# Mutating a nanobody against an Arcobacteraceae globin

The target, a globin from Arcobacteraceae (possibly one domain of it): MDYKISKTTFGEKPHFELPKPLFYKELGEKGLVELFNKFYDLLVESDISNFFPQDEKELAKVKAHNVKFFIEACGGPKYYSEEVGHFDMMKAHEPFSITEKARTEWLGCMQEVLKDVKISEEAKKSFWEYLEKFSKHTVNVDTGIKLPEDIVKV

The starting nanobody, numbered sequentially along its chain: QVQLQESGGGLVQPGGSLRLSCAASGFTFSDYYMYWVRQAPGEGREWVSVINRDGGKTYYADSVKGRFTIARDNVKNTLYLLMDSLKSDDTAVYYCAAIKYPTIFPPGLLHWGQGTQVTVSS

The predicted pose of the binder on its target:
């Protein structure tokens, strides 16, 4: 399976589907936790490491918090919405300057950890298509415009 | 540890004004992105406003844009929400919240205050 990354047209909000239930069925909650542990370990060594804690204890807290979102999105228990409530994900990202380059690096790290996961190609494709489309919603900087200082100082 | 305490809530008539404060301690306040979030009775939490670390960028929910102003004082370690032209549907518990690491997607770990009640009633 090719893990395609298409370039975000600035301002686009593509329609996306949640991952098919078979992804969570095949991978399970423990498998998602393991996937995201490896994913965040790559991210802290990546070109976007400034978005993540370098301290091992703080990183463990972020891993535990963030995986709840994906467990819920994949059809697991509602851990994230029970903790955070109704929360507009796009509005939550407005103070963070997120470029297409940052999105691409984030997806590249996920691609690396996902290709070695022992589940069906249909399950992987479903999860990838969700991430690839939904992540376009987070891009809020036109790369032809000077980036805000809080991105550049990384 | 992160400590956040809201104050300044109360009862106000429609069209009135209030100033909420959020006192921060136990962390480097200027390293954090700060949020105001509200929760009306029987509803989920609604994002209201956010300010970046140095205060140079601010963002507002459409429901409050033009009426509310977020500000921060990084010397006094205090976050503010100035609320003008209040409406009955602004009635809620208002929380401040803090994030240090944006994590790209989802938003990072939120630290919550205790909340302050705002009631807009004639």

All structures and effects on binding described here were computed, so they are plausible estimates rather than measurements.

1. The first variant combined Y35Q in CDR1 with L109I in CDR3. Predicted binding to the target was diminished. Y35 had hydrogen-bonded to the backbone of target A92, whereas glutamine only grazed target F87. Residue 109 moved from target H65 to F87, which binder L110 no longer touched. The lost hydrogen bond may have mattered, but neither mutation could be blamed separately. The starting design remained the baseline.

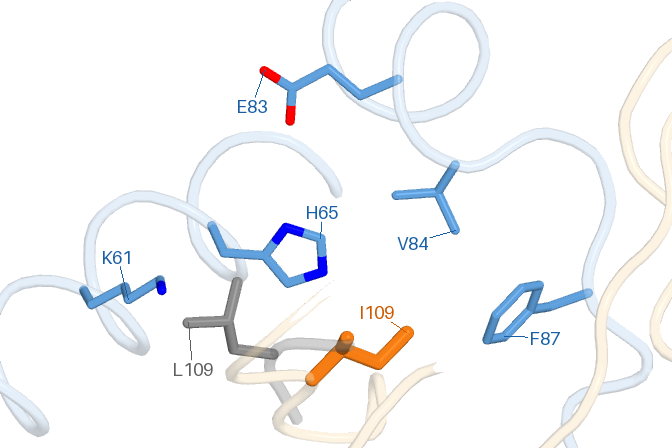
L109I near target K61, H65 and F87, with the old side chain in gray, the new one in orange and target residues in blue. These views use one predicted model apiece and draw its polar contacts as dashes; some don't hold up in repeat predictions, and the text doesn't count them.

2. Carrying Y33N in CDR1, the binder formed a stronger predicted interaction than the baseline did. Asparagine lay against target P95 and F96 just as tyrosine had, while binder F105 gained contacts with target Y130 and L131. A smaller polar residue may have fitted more comfortably beside this target loop and let CDR3 settle differently. Y33N was carried forward.

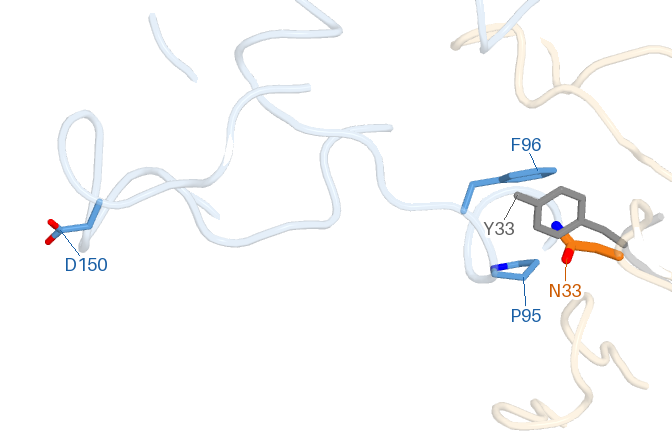
Y33N beside target P95, F96 and D150.

3. As far as predicted binding went, I104L in CDR3 was about neutral. Leucine preserved the backbone hydrogen bond to target H93 and the packing against target W106, while trading target F51 for I98 and R103. The two hydrophobic isomers seemed to offer comparable packing, and the baseline kept isoleucine.

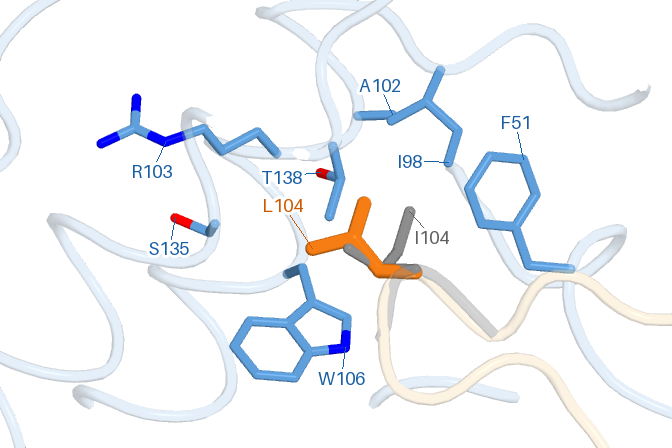
I104L among target F51, I98, R103 and W106.

4. With Y59N introduced in CDR2, the baseline was predicted to be the better binder. Tyrosine had rested on target E94 and P95 and hydrogen-bonded to the E94 backbone. Asparagine still touched E94, bonding to its side chain instead, but missed P95. The ring's reach and broad surface probably suited this loop better, and Y59 stayed.

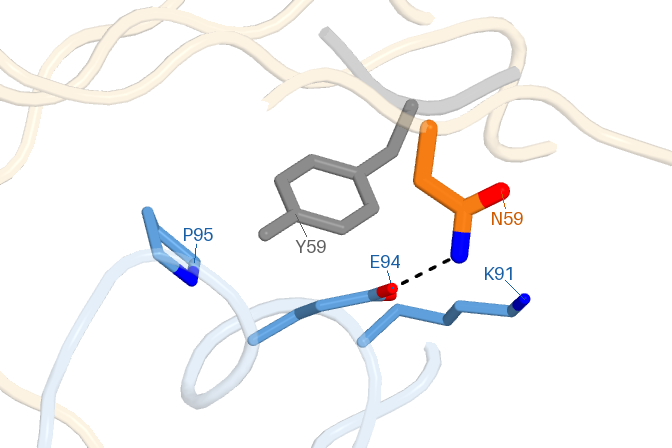
Y59N beside target K91, E94 and P95.

5. Here N33F was examined, and it diminished modelled binding. Phenylalanine retained target F96 but exchanged target P95 for V154. In CDR3, F105 lost target Y130 and L131, and P106 lost target Y80. As with the original tyrosine, a ring at position 33 appeared to affect the seating of CDR3. The baseline was unchanged.

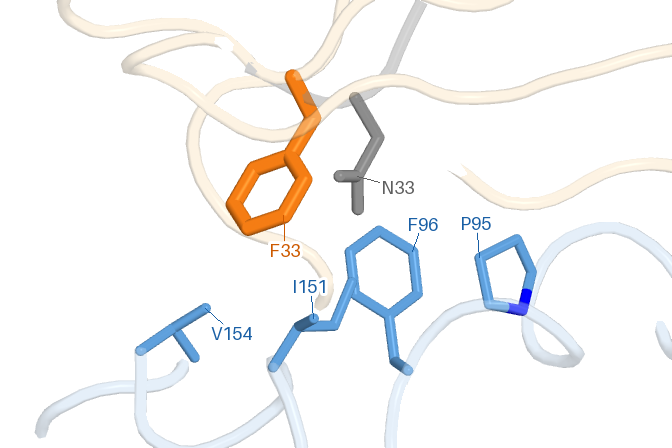
N33F with target P95, F96, I151 and V154.

6. Carrying T103L in CDR3, the binder made a weaker predicted interaction than the baseline. Leucine kept the backbone hydrogen bonds to target F51 and W106 and added packing against target V62. However, it could not replace the hydrogen bond from threonine's hydroxyl to target N66. This suggested that a polar partner was worth more here than extra hydrophobic surface, and leucine was not kept.

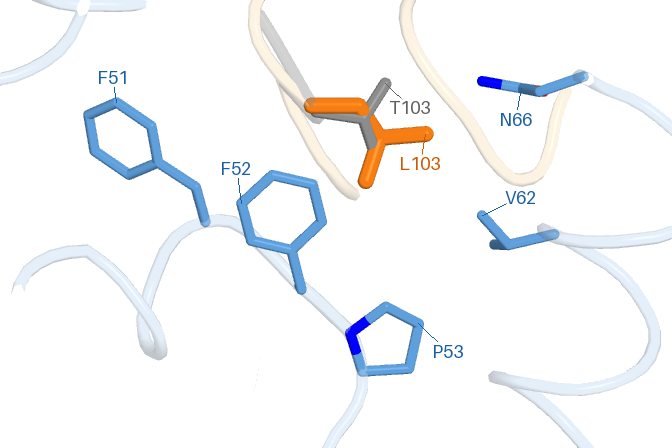
T103L among target F51, F52, V62 and N66.

7. For predicted binding, N33I was strongly detrimental. Isoleucine left target P95 and F96 for V154, and the binder shifted on the target. Binder Y35 lost its packing against target A92, while binder Y59 lost target P95 and its bond to the E94 backbone. A hydrophobic side chain that branches close to the backbone may have been hard to accommodate in the original orientation. N33 remained.

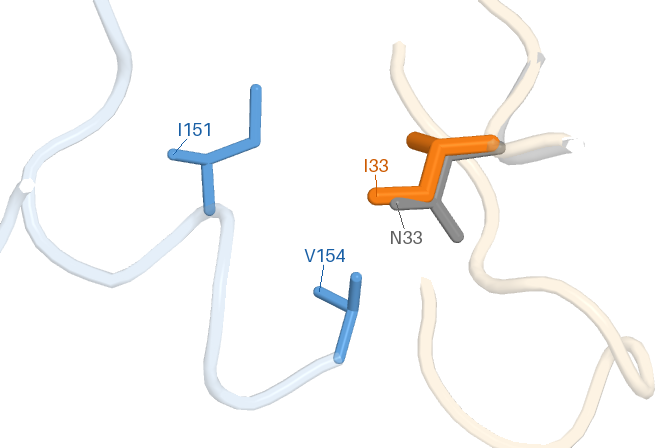
N33I near target I151 and V154, with the old binder laid onto the new pose.

8. Once I104L and F105I were made together in CDR3, the baseline was outperformed in predicted binding. L104 added contacts with target I98 and T138. I105 kept the aromatic cluster of target F69, F70, W106 and F134, and exchanged target Y130 and L131 for S135 and T138. Binder R45 and W112, both in the framework, also reached target F87. Since I104L alone had been about neutral, F105I was the likelier contributor, although the two could have cooperated. Both entered the baseline.

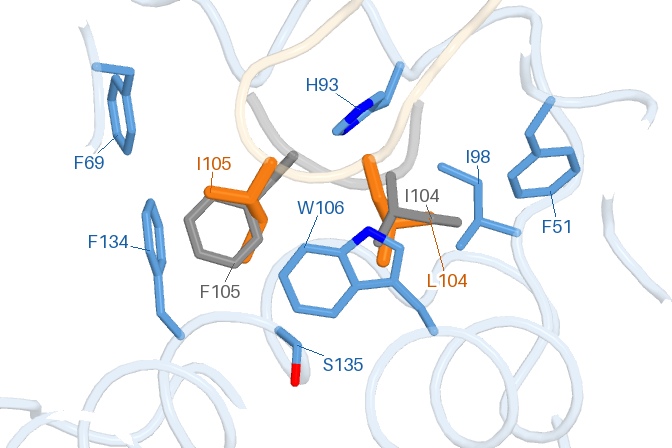
I104L and F105I among target F51, F69, H93, I98, W106 and F134.

9. This variant paired I105F with P106V, and computed binding was greatly diminished. Phenylalanine reached target L131 but lost target F69 and T138, while valine lacked proline's contact with target F70. Nearby, binder T103 lost its hydrogen bond to target N66. Adding bulk while removing proline's backbone constraint may have distorted the loop, though the two effects could not be separated. Neither mutation was kept.

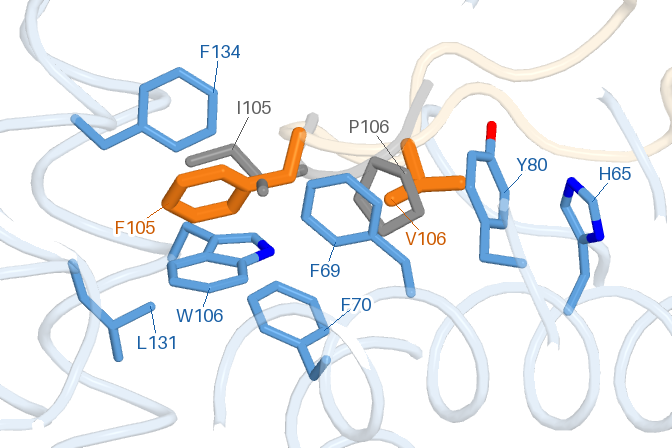
I105F and P106V among target F69, F70, Y80, W106 and L131.

10. With T103D, the binder's predicted interaction was stronger than the baseline's. Aspartate maintained the hydrogen bond to target N66 and the backbone pairing with target F51. It gave up a backbone bond to target W106 but gained packing and a hydrogen bond with target Y40, while the backbone of binder P102 bonded to target H93. A carboxylate can accept hydrogen bonds from both a tyrosine hydroxyl and an asparagine amide, which plausibly explained the gain. T103D joined the baseline.

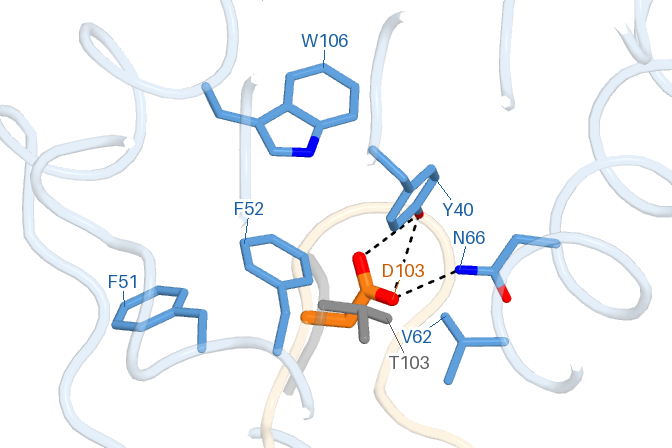
T103D with target Y40, F51, F52, N66 and W106.

11. In terms of modelled binding, the CDR3 pair I99M and D103P was highly detrimental. Methionine touched target F96 as isoleucine had. Proline lay against target H93 and F96, without aspartate's hydrogen bonds to target Y40, N66 and F51. Having neither a polar side chain nor a backbone NH, proline was the more obvious suspect, but it was not tested alone. The pair was discarded.

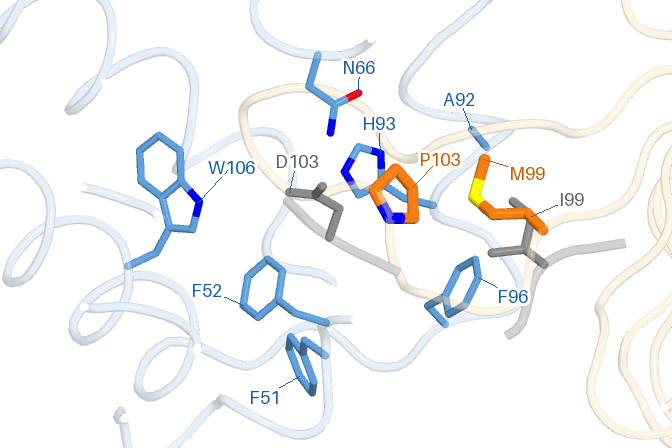
I99M and D103P near target F51, N66, H93 and F96.

12. When I105F was made alone, the baseline was predicted to be by far the better binder. Phenylalanine kept all of isoleucine's partners and added target M89, Y130 and L131. Elsewhere, however, binder Y35 lost target P95, and binder V37 and R45 lost target F87. The larger ring may have fitted the pocket only at a cost to the surrounding interface. This reversal isolated the value of I105, which stayed, and showed that a side chain can touch more of the target without improving the design.

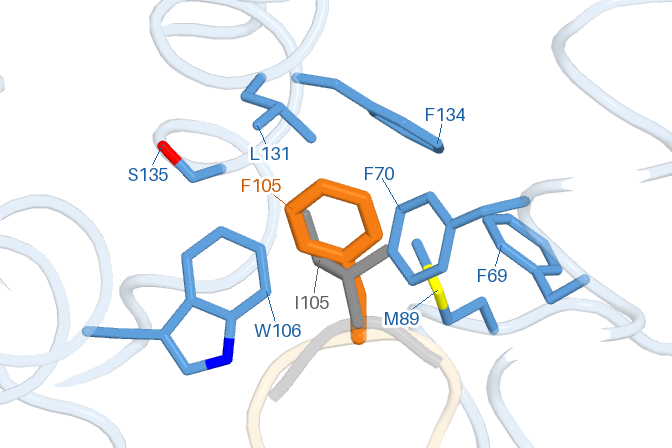
I105F among target F69, F70, M89, W106, L131 and F134.

13. Next, I99L in CDR3 was examined, and it enhanced predicted binding. Both isomers leaned on target F96, so the contacts did not explain the difference. Leucine branches farther from the backbone and might have met the ring at a more comfortable angle. I99L was carried into the baseline.

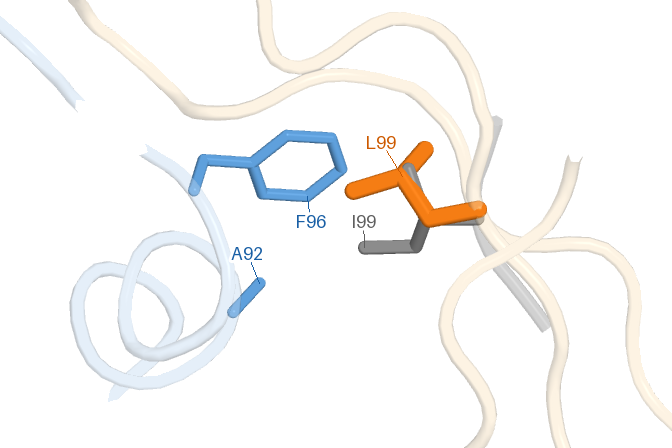
I99L beside target A92 and F96.

14. Bearing L109V, the binder formed a predicted interaction that roughly matched the baseline's. Valine remained against target H65 and swapped target K61 for V62, its neighbor on the helix. This surface seemed to tolerate either aliphatic side chain, and the baseline retained L109.

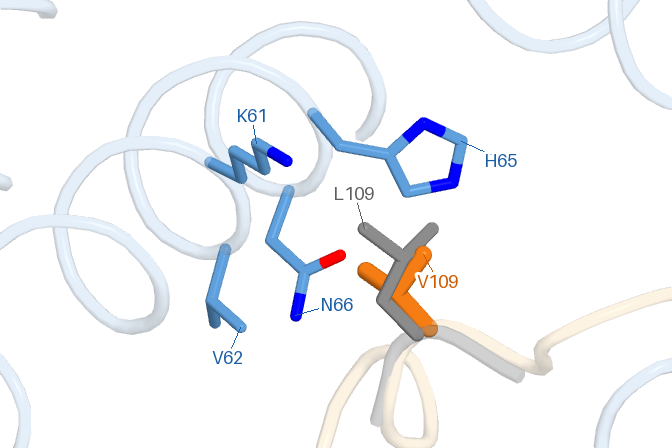
L109V alongside target K61, V62, H65 and N66.

15. As far as computed binding went, P106Y was severely detrimental. Tyrosine kept proline's packing partners, target N66, F69, F70 and Y80, and added hydrogen bonds to target N66 and H93. Yet binder P102 lost its own bond to H93, and binder R45 lost target V84 and F87. The new bonds apparently could not make up for replacing a compact residue that restrained the loop. P106 stayed.

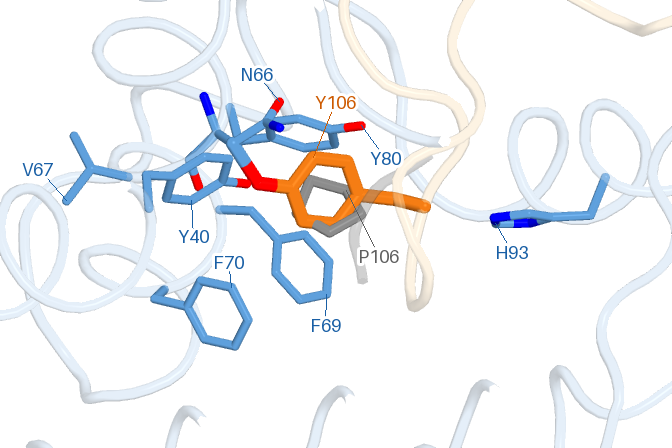
P106Y among target N66, F69, F70, Y80 and H93.

16. With K100Y and D103F introduced in CDR3, the baseline was expected to be much the better binder. K100 had only brushed target F96, whereas D103 had hydrogen-bonded to target Y40, N66 and F51. The variant could not be placed reliably on the target, so its contacts were unknown. A bulky nonpolar ring at the polar site was a plausible cause, but K100Y could also have contributed. Neither was adopted.

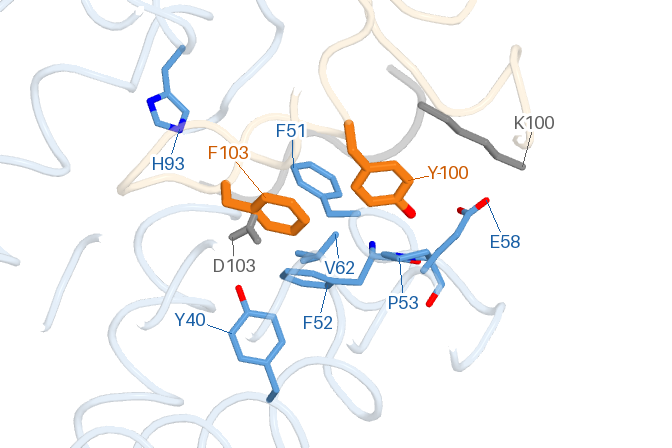
K100Y and D103F with target Y40, F51, F52, E58 and H93.

17. Here L104Y and P107E were examined together, and predicted binding fell sharply. In the baseline, L104 had nestled against target W106 and T138, and P107 against target M89, M90 and H93. No trustworthy arrangement emerged for the variant. Tyrosine may have been too large, or glutamate may have loosened CDR3 and brought a charge against the methionines. The baseline stood.

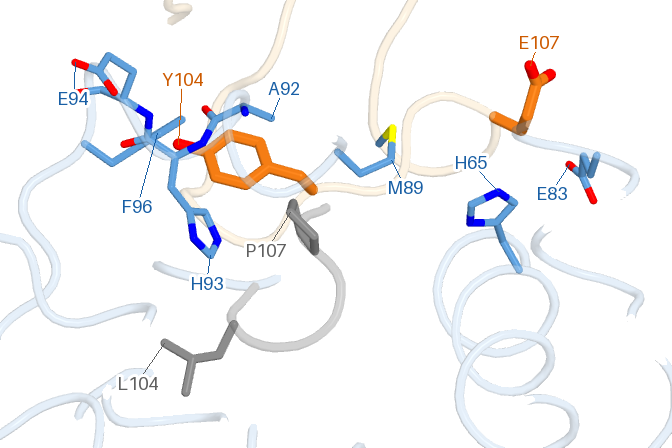
L104Y and P107E near target M89, A92, H93 and F96, with the variant laid onto the earlier design's pose.

18. Carrying P102V in CDR3, the binder had a weaker modelled interaction than the baseline. Valine still touched target F51 and F96 but lost target I98. The backbone hydrogen bonds also changed partners: binder residue 102 switched from target H93 to F51, and binder D103 did the reverse. Binder L104 and I105 both lost target T138. Proline probably helped keep this stretch aligned, and it was retained.

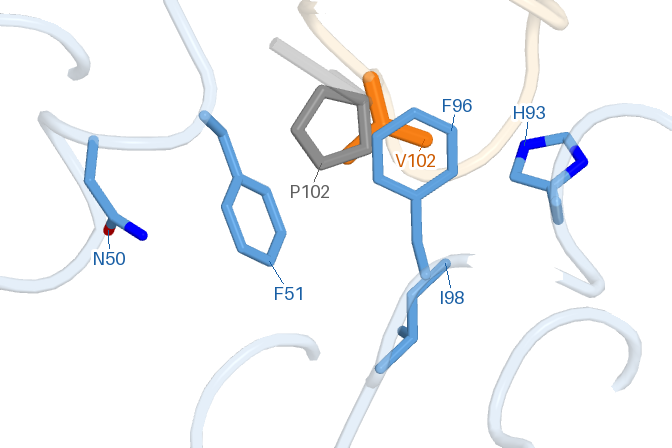
P102V among target F51, H93, F96 and I98.

The best design overall was variant 13, which carried Y33N, I99L, T103D, I104L and F105I. It was predicted to bind far better than the starting nanobody, and its interface was modelled with confidence.

The final sequence: QVQLQESGGGLVQPGGSLRLSCAASGFTFSDYNMYWVRQAPGEGREWVSVINRDGGKTYYADSVKGRFTIARDNVKNTLYLLMDSLKSDDTAVYYCAALKYPDLIPPGLLHWGQGTQVTVSS

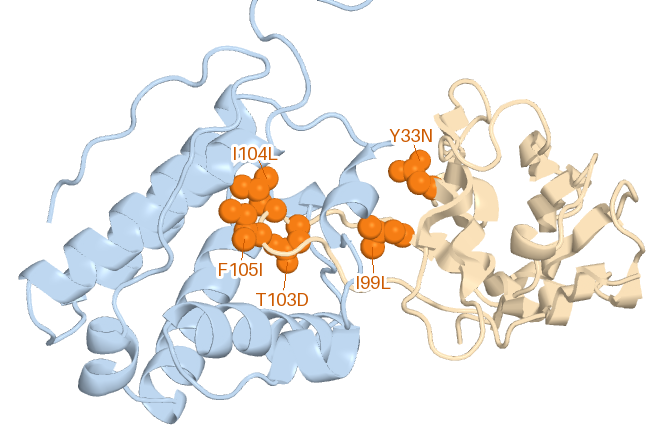
The whole final complex, with the target in pale blue, the binder in pale orange and side chains that differ from the start as orange spheres.

The predictions favored an interface centered on binder residues 102 to 107 in CDR3. Position 103 did best with a short polar side chain, aspartate, that could bond to target Y40 and N66 while its backbone paired with target F51. Positions 104 and 105 suited aliphatic residues: leucine or isoleucine at 104 against target W106, and isoleucine at 105 among target F69, F70, W106 and F134. Proline was preferred at binder positions 102 and 106, probably for shaping the loop. The case for binder P107 was less certain, because it was changed only in a pair.

Around that center, the predictions favored close contact with target A92 to F96, through asparagine at binder position 33, leucine at 99 and tyrosine at 59, and perhaps tyrosine at 35. Framework residues of the binder covered target F87, and binder position 109 accepted leucine or valine. The changes to avoid were aromatic or branched hydrophobic residues at 33, nonpolar residues at 103, aromatic rings at 105 or 106, and replacement of the CDR3 prolines. Extra local contacts tended not to help when they came with the loss of established ones elsewhere.